Q: What surface of the target does this minibinder cover?

A: It lies across several strands and their adjoining loops on a Wzt C-terminal domain-containing protein from Flavobacteriaceae. All structures and binding outcomes here are computed predictions, not measurements.

Q: The target's sequence is MTNTLNIKKADNQLILIAYQWSKSYEICNVKYAGDIDLKIDIKEGEYTGPVKVKGTVPSNPQTVNLPKGDYTLVYVGLNWGGPYNFEFEFNKKKYELLNDPNKPLVGAIWSLGNDSISFNVIKETSTVV

The binder starts as GRRYKFKHGDLTLYVVLRKDGEVYLQIKAKTMPKPFEIEITEEQALKLLEGFDVEEVEEEEEQ

Structure prediction before any mutation:
């Protein structure tokens, strides 16, 4: 089973990290001022490193491999100034913080509080014909 | 160097100012073995320090 991530806004910078027991893995680190459509599949395998965007956004789906196991997804939205906009979908669930001109926020302005996002990485089993 | 602590939800964040002038943001969830670290600019560090109530952290000696 493949976990799916779609980054739609990362202004100024959005970082996603998956952790399992005492190990952590960067999934993506995205800096982009406009709308994007960055697709990342998380698959079972030896860790292949994060997807980093600092300009040109890949048009094709990207892959990040993680070892088999259960994970918590952590996200951090960073605003270095000006308006902020964060939006991603993870396994078809939407997470967003969109700019509110009445709440000018700067710094590390977006992350999970007491809530958590759990997912598992398992090897996809062959389907019987 | 100097290390400034912030909390945001279940994450602990640190701005680290090293003696050689390099600046880092450290991000640590409760059960992470080591903080995840990215290099940032001094200007970005100052914006972080303005944006939160900051506690300068002194290292305590381990027993």
């Amino acid at each position: 089973m493949t976990n799916t991530l779609n980054i739609k806004k990362a202004d100024n910078q959005l970082i996603l990290i998956a952790y399992q027991w005492s190990k952590s893995y960067e999934i993506c680190n995205v800096k982009y001022a406009g709308d994007i459509d960055l697709k990342i599949d998380i698959k079972e395998g030896e860790y292949t490193g994060p997807v980093k965007v600092k300009g040109t956004v890949p048009s094709n789906p990207q892959t990040v491999n993680l070892p088999k196991g259960d994970y918590t997804l952590v996200y951090v939205g960073l605003n270095w100034g000006g308006p902020y906009n964060f939006e991603f979908e993870f396994n078809k669930k939407k997470y967003e913080l969109l700019n509110d001109p009445n709440k000018p926020l700067v710094g590390a302005i977006w992350s999970l509080g007491n809530d958590s996002i759990s997912f598992n990485v398992i090897k996809e089993t062959s389907t019987v014909v | 160097g100097r290390r400034y602590k912030f909390k945001h939800g279940d994450l602990t964040l640190y701005v680290v100012l090293r003696k050689d002038g390099e600046v880092y943001l450290q991000i640590k969830a409760k059960t992470m073995p080591k903080p995840f670290e990215i290099e940032i600019t001094e200007e970005q560090a100052l914006k972080l320090l303005e944006g939160f109530d900051v506690e300068e952290v002194e290292e305590e000696e381990e027993q």

Does glycine 51 to alanine in the binder compromise recognition of the target?

A: No, predicted recognition improves, and this mutant becomes the running best. Gly51, in the binder's helix, grazes target Val106, while alanine brushes Gly107 too. Nearby packing shifts, bringing binder Phe6 and Phe52 against target Ile109 as other contacts loosen. Alanine's greater preference for helices may also help.

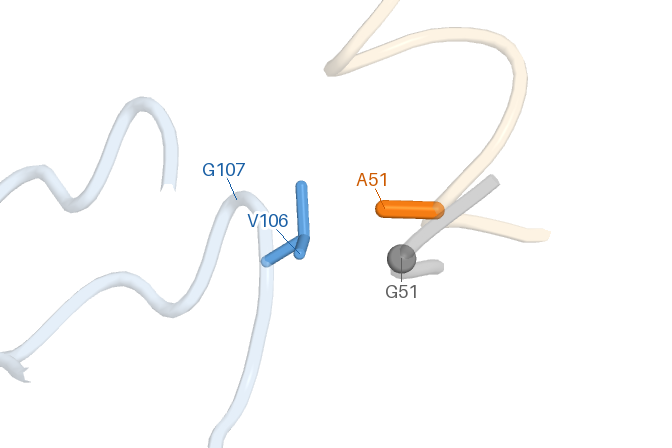
Glycine 51 to alanine, with the old residue in gray, the new in orange, and target Val106 and Gly107 in blue. Throughout, dashed lines are the polar contacts of just the one model drawn; only those that persist from model to model count as bonds in the text.

Q: How does phenylalanine 36 to histidine change binding?

A: It boosts predicted binding and is kept. From the binder's fourth strand, either ring rests against target Ile17, Ser24 and Glu26, but histidine adds a hydrogen bond to Ser24. A polar ring probably suits this partly polar patch better.

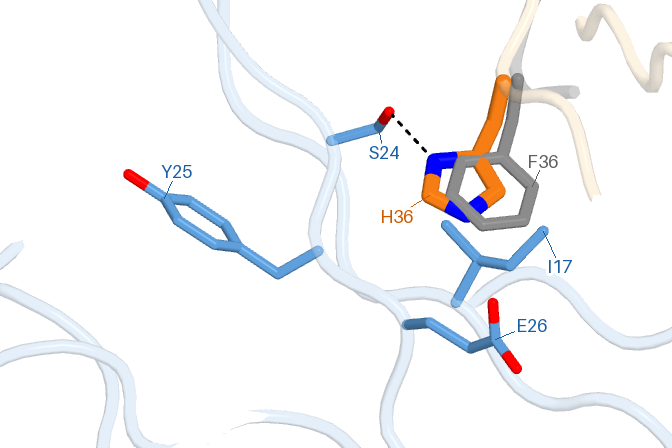
Phenylalanine 36 to histidine, with target Ile17, Ser24 and Glu26.

Q: How would isoleucine 38 to glutamine change engagement with the target?

A: It greatly weakens predicted engagement, so isoleucine stays. Binder Ile38, on the same strand, sits against target Ile15, whereas the mutant cannot be placed reliably on the target. A polar amide may be a poor partner for that hydrophobic side chain.

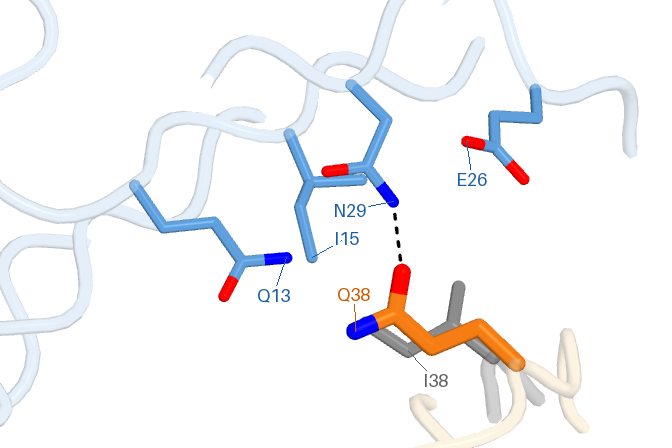
Isoleucine 38 to glutamine, with target Gln13, Ile15, Glu26 and Asn29.

Q: Is binding preserved in the histidine 36 to leucine mutant?

A: No, predicted binding falls sharply, and histidine stays. No dependable bound arrangement emerges, so the new contacts are unknown. Leucine cannot hydrogen-bond to target Ser24, but neither can phenylalanine, which suggests that a flat ring matters here as well.

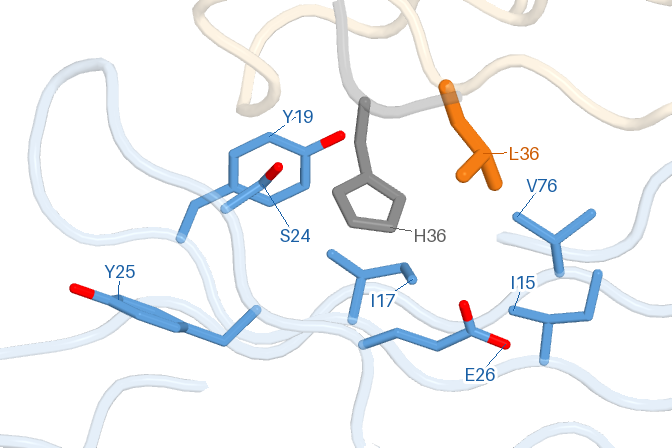
Histidine 36 to leucine, with target Ile17, Ser24, Glu26 and their neighbors.

Q: Where does lysine 47 to isoleucine stand relative to the running best?

A: Ahead in predicted binding, so it is carried forward. Lys47, in the binder's helix, leans on target Trp80 and hydrogen-bonds to its backbone. Isoleucine gives up the bond and keeps the packing. A compact hydrophobic side chain may suit the tryptophan better than a flexible, charged one.

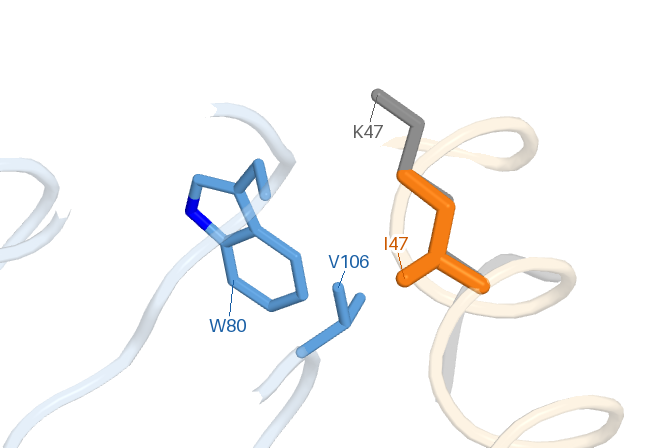
Lysine 47 to isoleucine, with target Trp80 and Val106.

Q: Does leucine 11 to glutamine compromise recognition?

A: Yes, predicted recognition suffers badly, and leucine stays. From the binder's second strand, Leu11 nestles against target Val74, Ser111 and Gly113. Glutamine retains only Ser111 of these, adding a hydrogen bond to the backbone of target Tyr75, while binder Asp10 loses its bonds to the target's backbone. The new bond apparently cannot repay those losses.

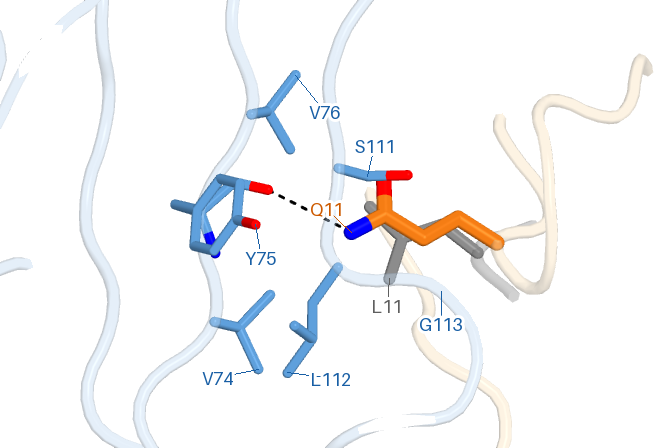
Leucine 11 to glutamine, with target Val74, Tyr75, Ser111 and Gly113.

Q: How does aspartate 10 to glutamine change binding?

A: It leaves predicted binding about as is, and the running best stands. Asp10, in a binder loop, touches and hydrogen-bonds to target Gly113 and Asn114. Glutamine merely rests against Asn114. Those bonds may be worth little overall, perhaps because water competes for them.

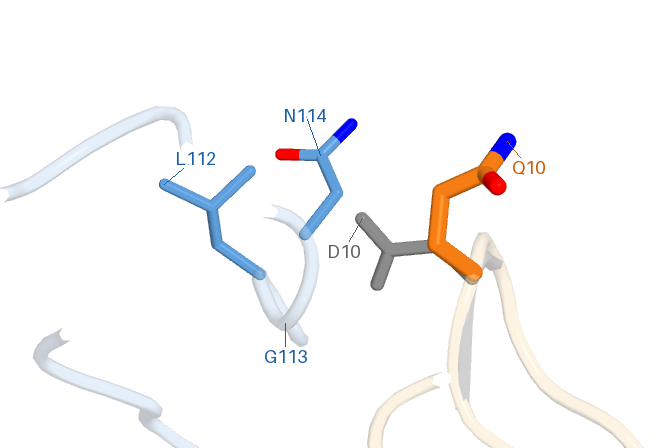
Aspartate 10 to glutamine, with target Leu112, Gly113 and Asn114.

Q: How would proline 33 to tyrosine change engagement?

A: It strengthens predicted engagement and joins the running best. In this binder loop, proline contacts target Trp21 and Ser22, while tyrosine contacts only Ser22, so the contacts don't explain the gain. Replacing proline frees the backbone and supplies an amide hydrogen, either of which might help.

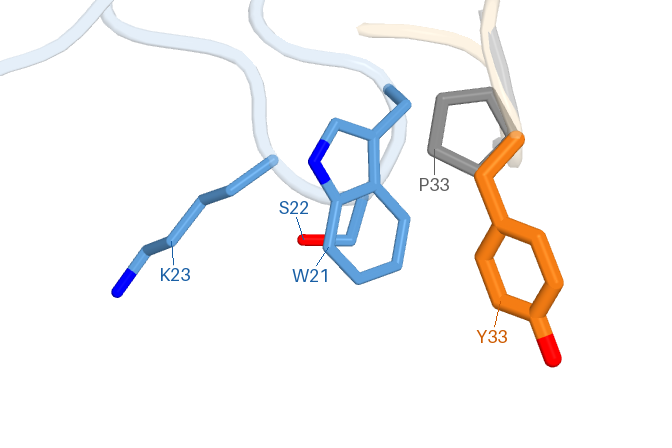
Proline 33 to tyrosine, with target Trp21, Ser22 and Lys23.

Q: Is binding preserved with alanine 29 to isoleucine?

A: No, it is predicted to drop, so alanine stays. In the binder's loop, Ala29 lies against target Gly113, but isoleucine meets Val74 instead. Binder His8 also loses its contact with target Trp110 and a hydrogen bond to Ser111. The extra bulk may nudge the binder out of position.

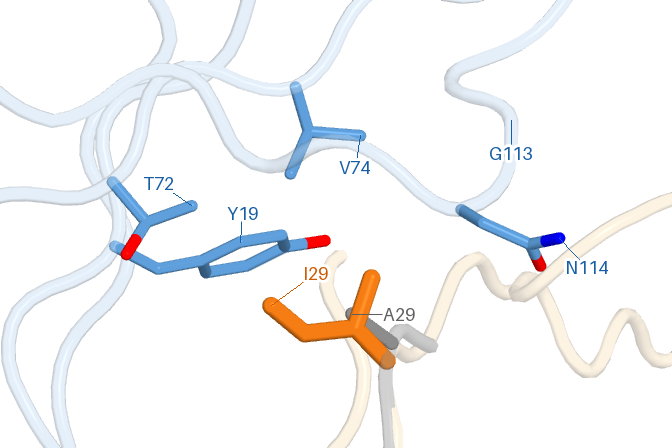
Alanine 29 to isoleucine, with target Tyr19, Val74 and Gly113.

Q: Where does glutamine 44 to phenylalanine stand against the running best?

A: Far behind in predicted binding, and it is dropped. Gln44, in the binder's helix, touches target Trp80, and phenylalanine reaches Leu78 as well. However, binder His8 loses its packing with target Ala108 and Trp110, along with its backbone hydrogen bond to Ser111. More packing at the helix seems to come at the expense of the first strand's fit.

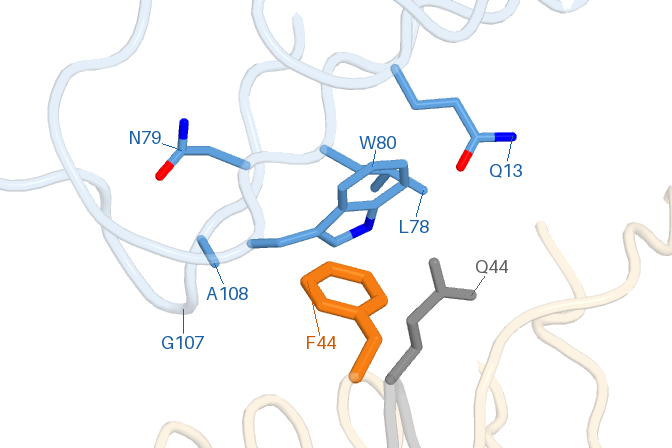
Glutamine 44 to phenylalanine, with target Leu78, Asn79 and Trp80.

Q: Does aspartate 10 to glutamate compromise recognition?

A: No, predicted recognition is essentially unaffected, and aspartate remains. Glutamate keeps the charge and the contact with target Asn114, but loses the hydrogen bonds to the backbone of Gly113 and Asn114. As with glutamine, those bonds look dispensable.

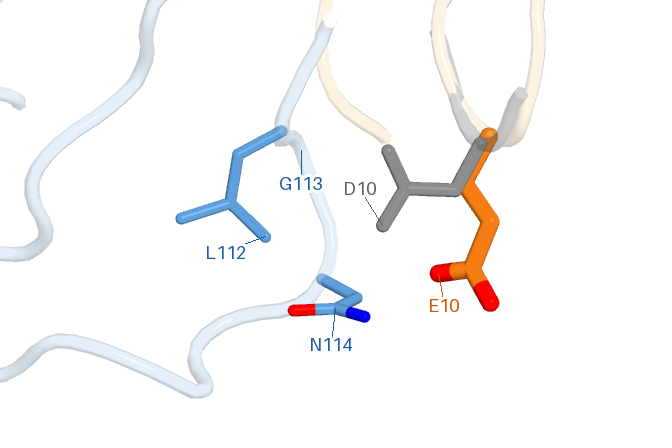
Aspartate 10 to glutamate, with target Leu112, Gly113 and Asn114.

Q: How do isoleucine 38 to valine and phenylalanine 52 to histidine together change binding?

A: They boost predicted binding, and both are kept. Valine preserves the hydrophobic contact with target Ile15. In the loop after the binder's helix, Phe52 touches target Gly107 and Ala108, whereas histidine sits against Ala108 and hydrogen-bonds to its backbone. That bond may help, but neither change appears alone, so the credit cannot be assigned.

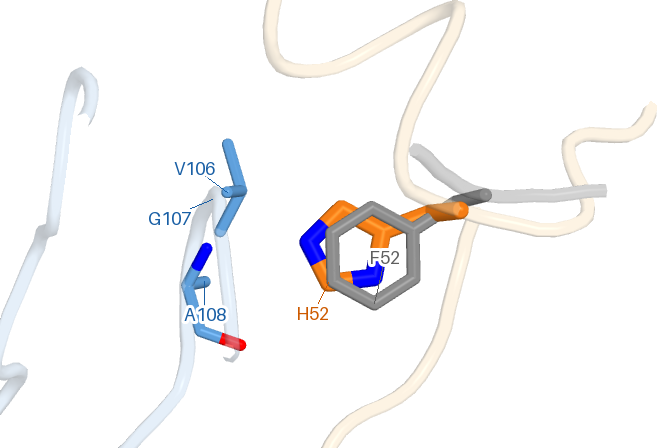
Phenylalanine 52 to histidine, with target Val106, Gly107 and Ala108.

Q: How would glycine 9 to proline change engagement?

A: It weakens predicted engagement, so glycine stays. Gly9, in a binder loop, skims target Ser111, while proline makes no lasting contact. Next door, binder His8 loses its packing and hydrogen bond with target Ile109, and binder Phe6 leaves target Ala108. Proline's rigid backbone may distort the loop and the strand leading into it.

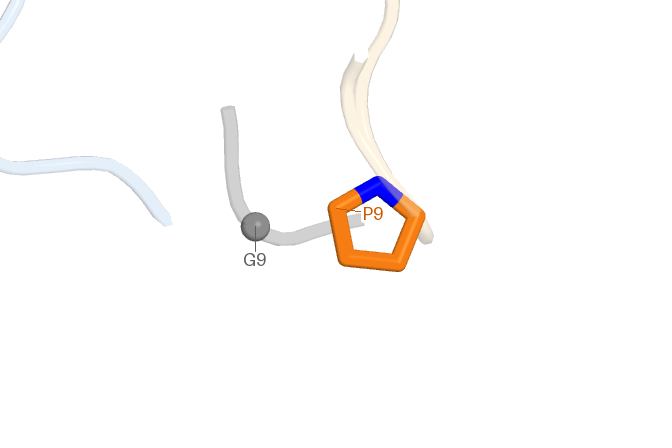
Glycine 9 to proline, with the old binder laid onto the new pose and no target residue close enough to draw.

Q: Is binding preserved with glycine 9 to alanine plus leucine 11 to asparagine?

A: No, predicted binding is greatly reduced, and neither change is kept. Neither new residue holds a steady contact, so binder Leu11's packing against target Val74 and Ser111 is gone. Binder His8 also loses target Ala108 and Ile109. The earlier glutamine mutant makes position 11 a likely cause, though alanine could contribute.

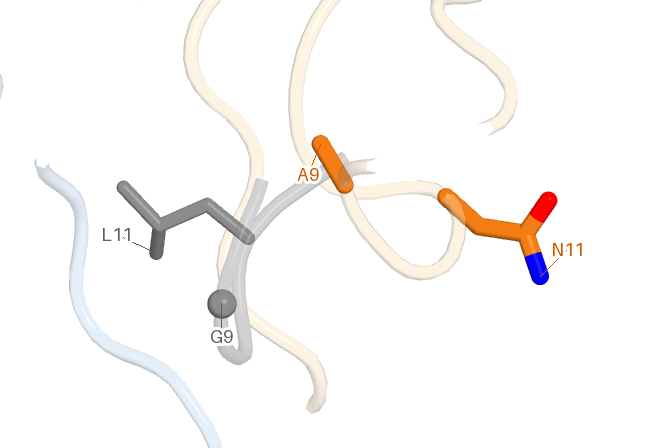
Glycine 9 to alanine and leucine 11 to asparagine, with the old binder laid onto the new pose and no target residue close enough to draw.

Q: Where does tyrosine 33 to leucine stand relative to the running best?

A: About level in predicted binding, so tyrosine stays. In the current model, binder Tyr33 rests on target Trp21, and their backbones share a hydrogen bond. Leucine keeps both interactions and also touches target Ser22. This suggests the earlier gain owes more to removing proline than to adding an aromatic ring.

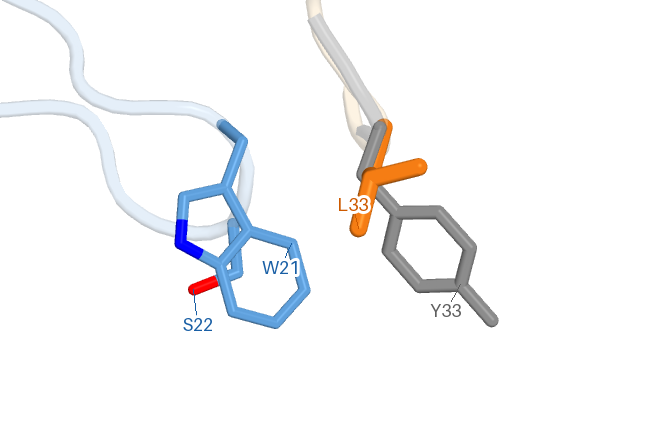
Tyrosine 33 to leucine, with target Trp21 and Ser22.

Q: Does glycine 9 to asparagine compromise recognition?

A: No, predicted recognition is about the same, and glycine remains. Where glycine only brushes target Ser111, asparagine hydrogen-bonds to it and touches Gly113, with no clear benefit. Asparagine readily adopts turn conformations that glycine favors and proline cannot reach, which may be why it is tolerated.

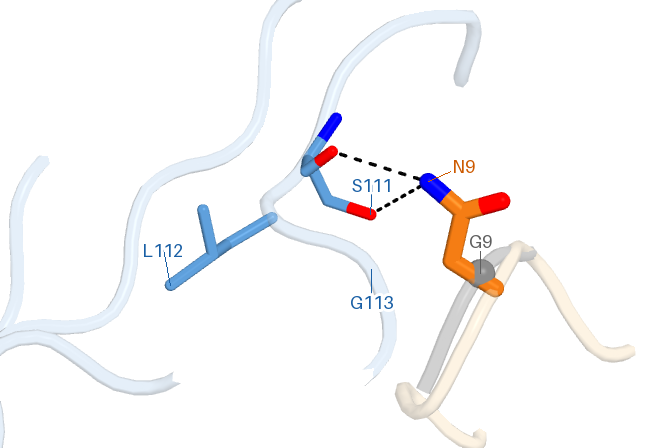
Glycine 9 to asparagine, with target Ser111, Leu112 and Gly113.

Q: How does leucine 13 to threonine change binding?

A: It erodes predicted binding, so leucine stays. Leu13, on the binder's second strand, lightly touches target Val76 and Ala108, while threonine has no consistent contact. Such faint contacts explain little, though leucine may also support the binder's own core.

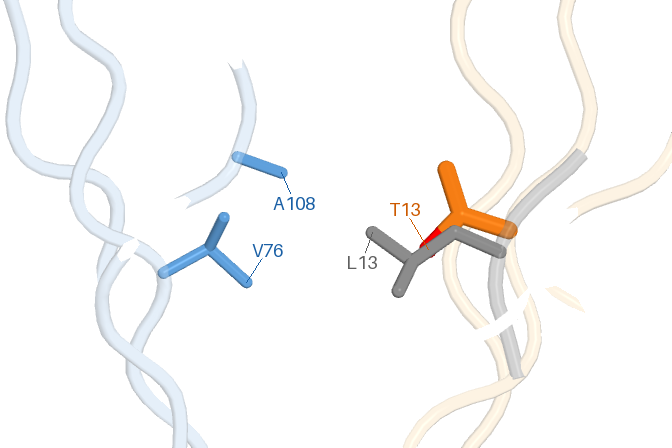
Leucine 13 to threonine, with target Val76 and Ala108.

Q: Which design is best overall?

A: The one combining glycine 51 to alanine, phenylalanine 36 to histidine, lysine 47 to isoleucine, proline 33 to tyrosine, isoleucine 38 to valine and phenylalanine 52 to histidine. It is predicted to bind far better than the starting design, with a confidently modelled interface.

Its sequence is GRRYKFKHGDLTLYVVLRKDGEVYLQIKAKTMYKPHEVEITEEQALILLEAHDVEEVEEEEEQ

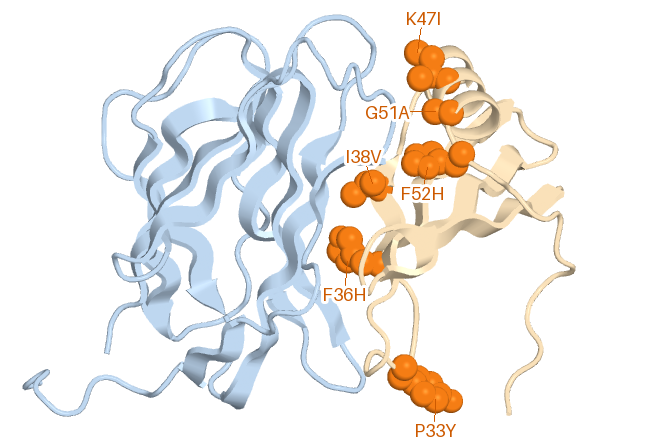
The whole final complex, with the target in pale blue, the binder in pale orange and the side chains that differ from the start as orange spheres.

Q: What does this target want from a binder?

A: The predictions favor hydrophobic side chains against the target's strands: binder Leu11 on target Val74, valine or isoleucine at binder position 38 on target Ile15, and leucine at binder position 13. Binder Leu25 and Ile27 also cover target Leu78 and Val76, though no mutant tests them. In the binder's helix, the models prefer isoleucine at 47 beside target Trp80 and alanine at 51 beside target Val106.

They also favor histidine where packing and hydrogen bonding meet. Binder His36 bonds to target Ser24 and Glu26 in the final model, and binder His52 to the backbone of target Ala108, although His52's separate value is unknown. Binder His8 spans target Ala108 to Ser111 and looks like an anchor, since several poorer mutants disturb it.

Binder position 10 accepts glutamine or glutamate, 9 accepts asparagine, and 33 does about as well with leucine as with tyrosine. The predictions argue against polar replacements at 11, 13 and 38, leucine at 36, proline at 9 or 33, and bulkier hydrophobic side chains at 29 or 44, even when they bring a new contact.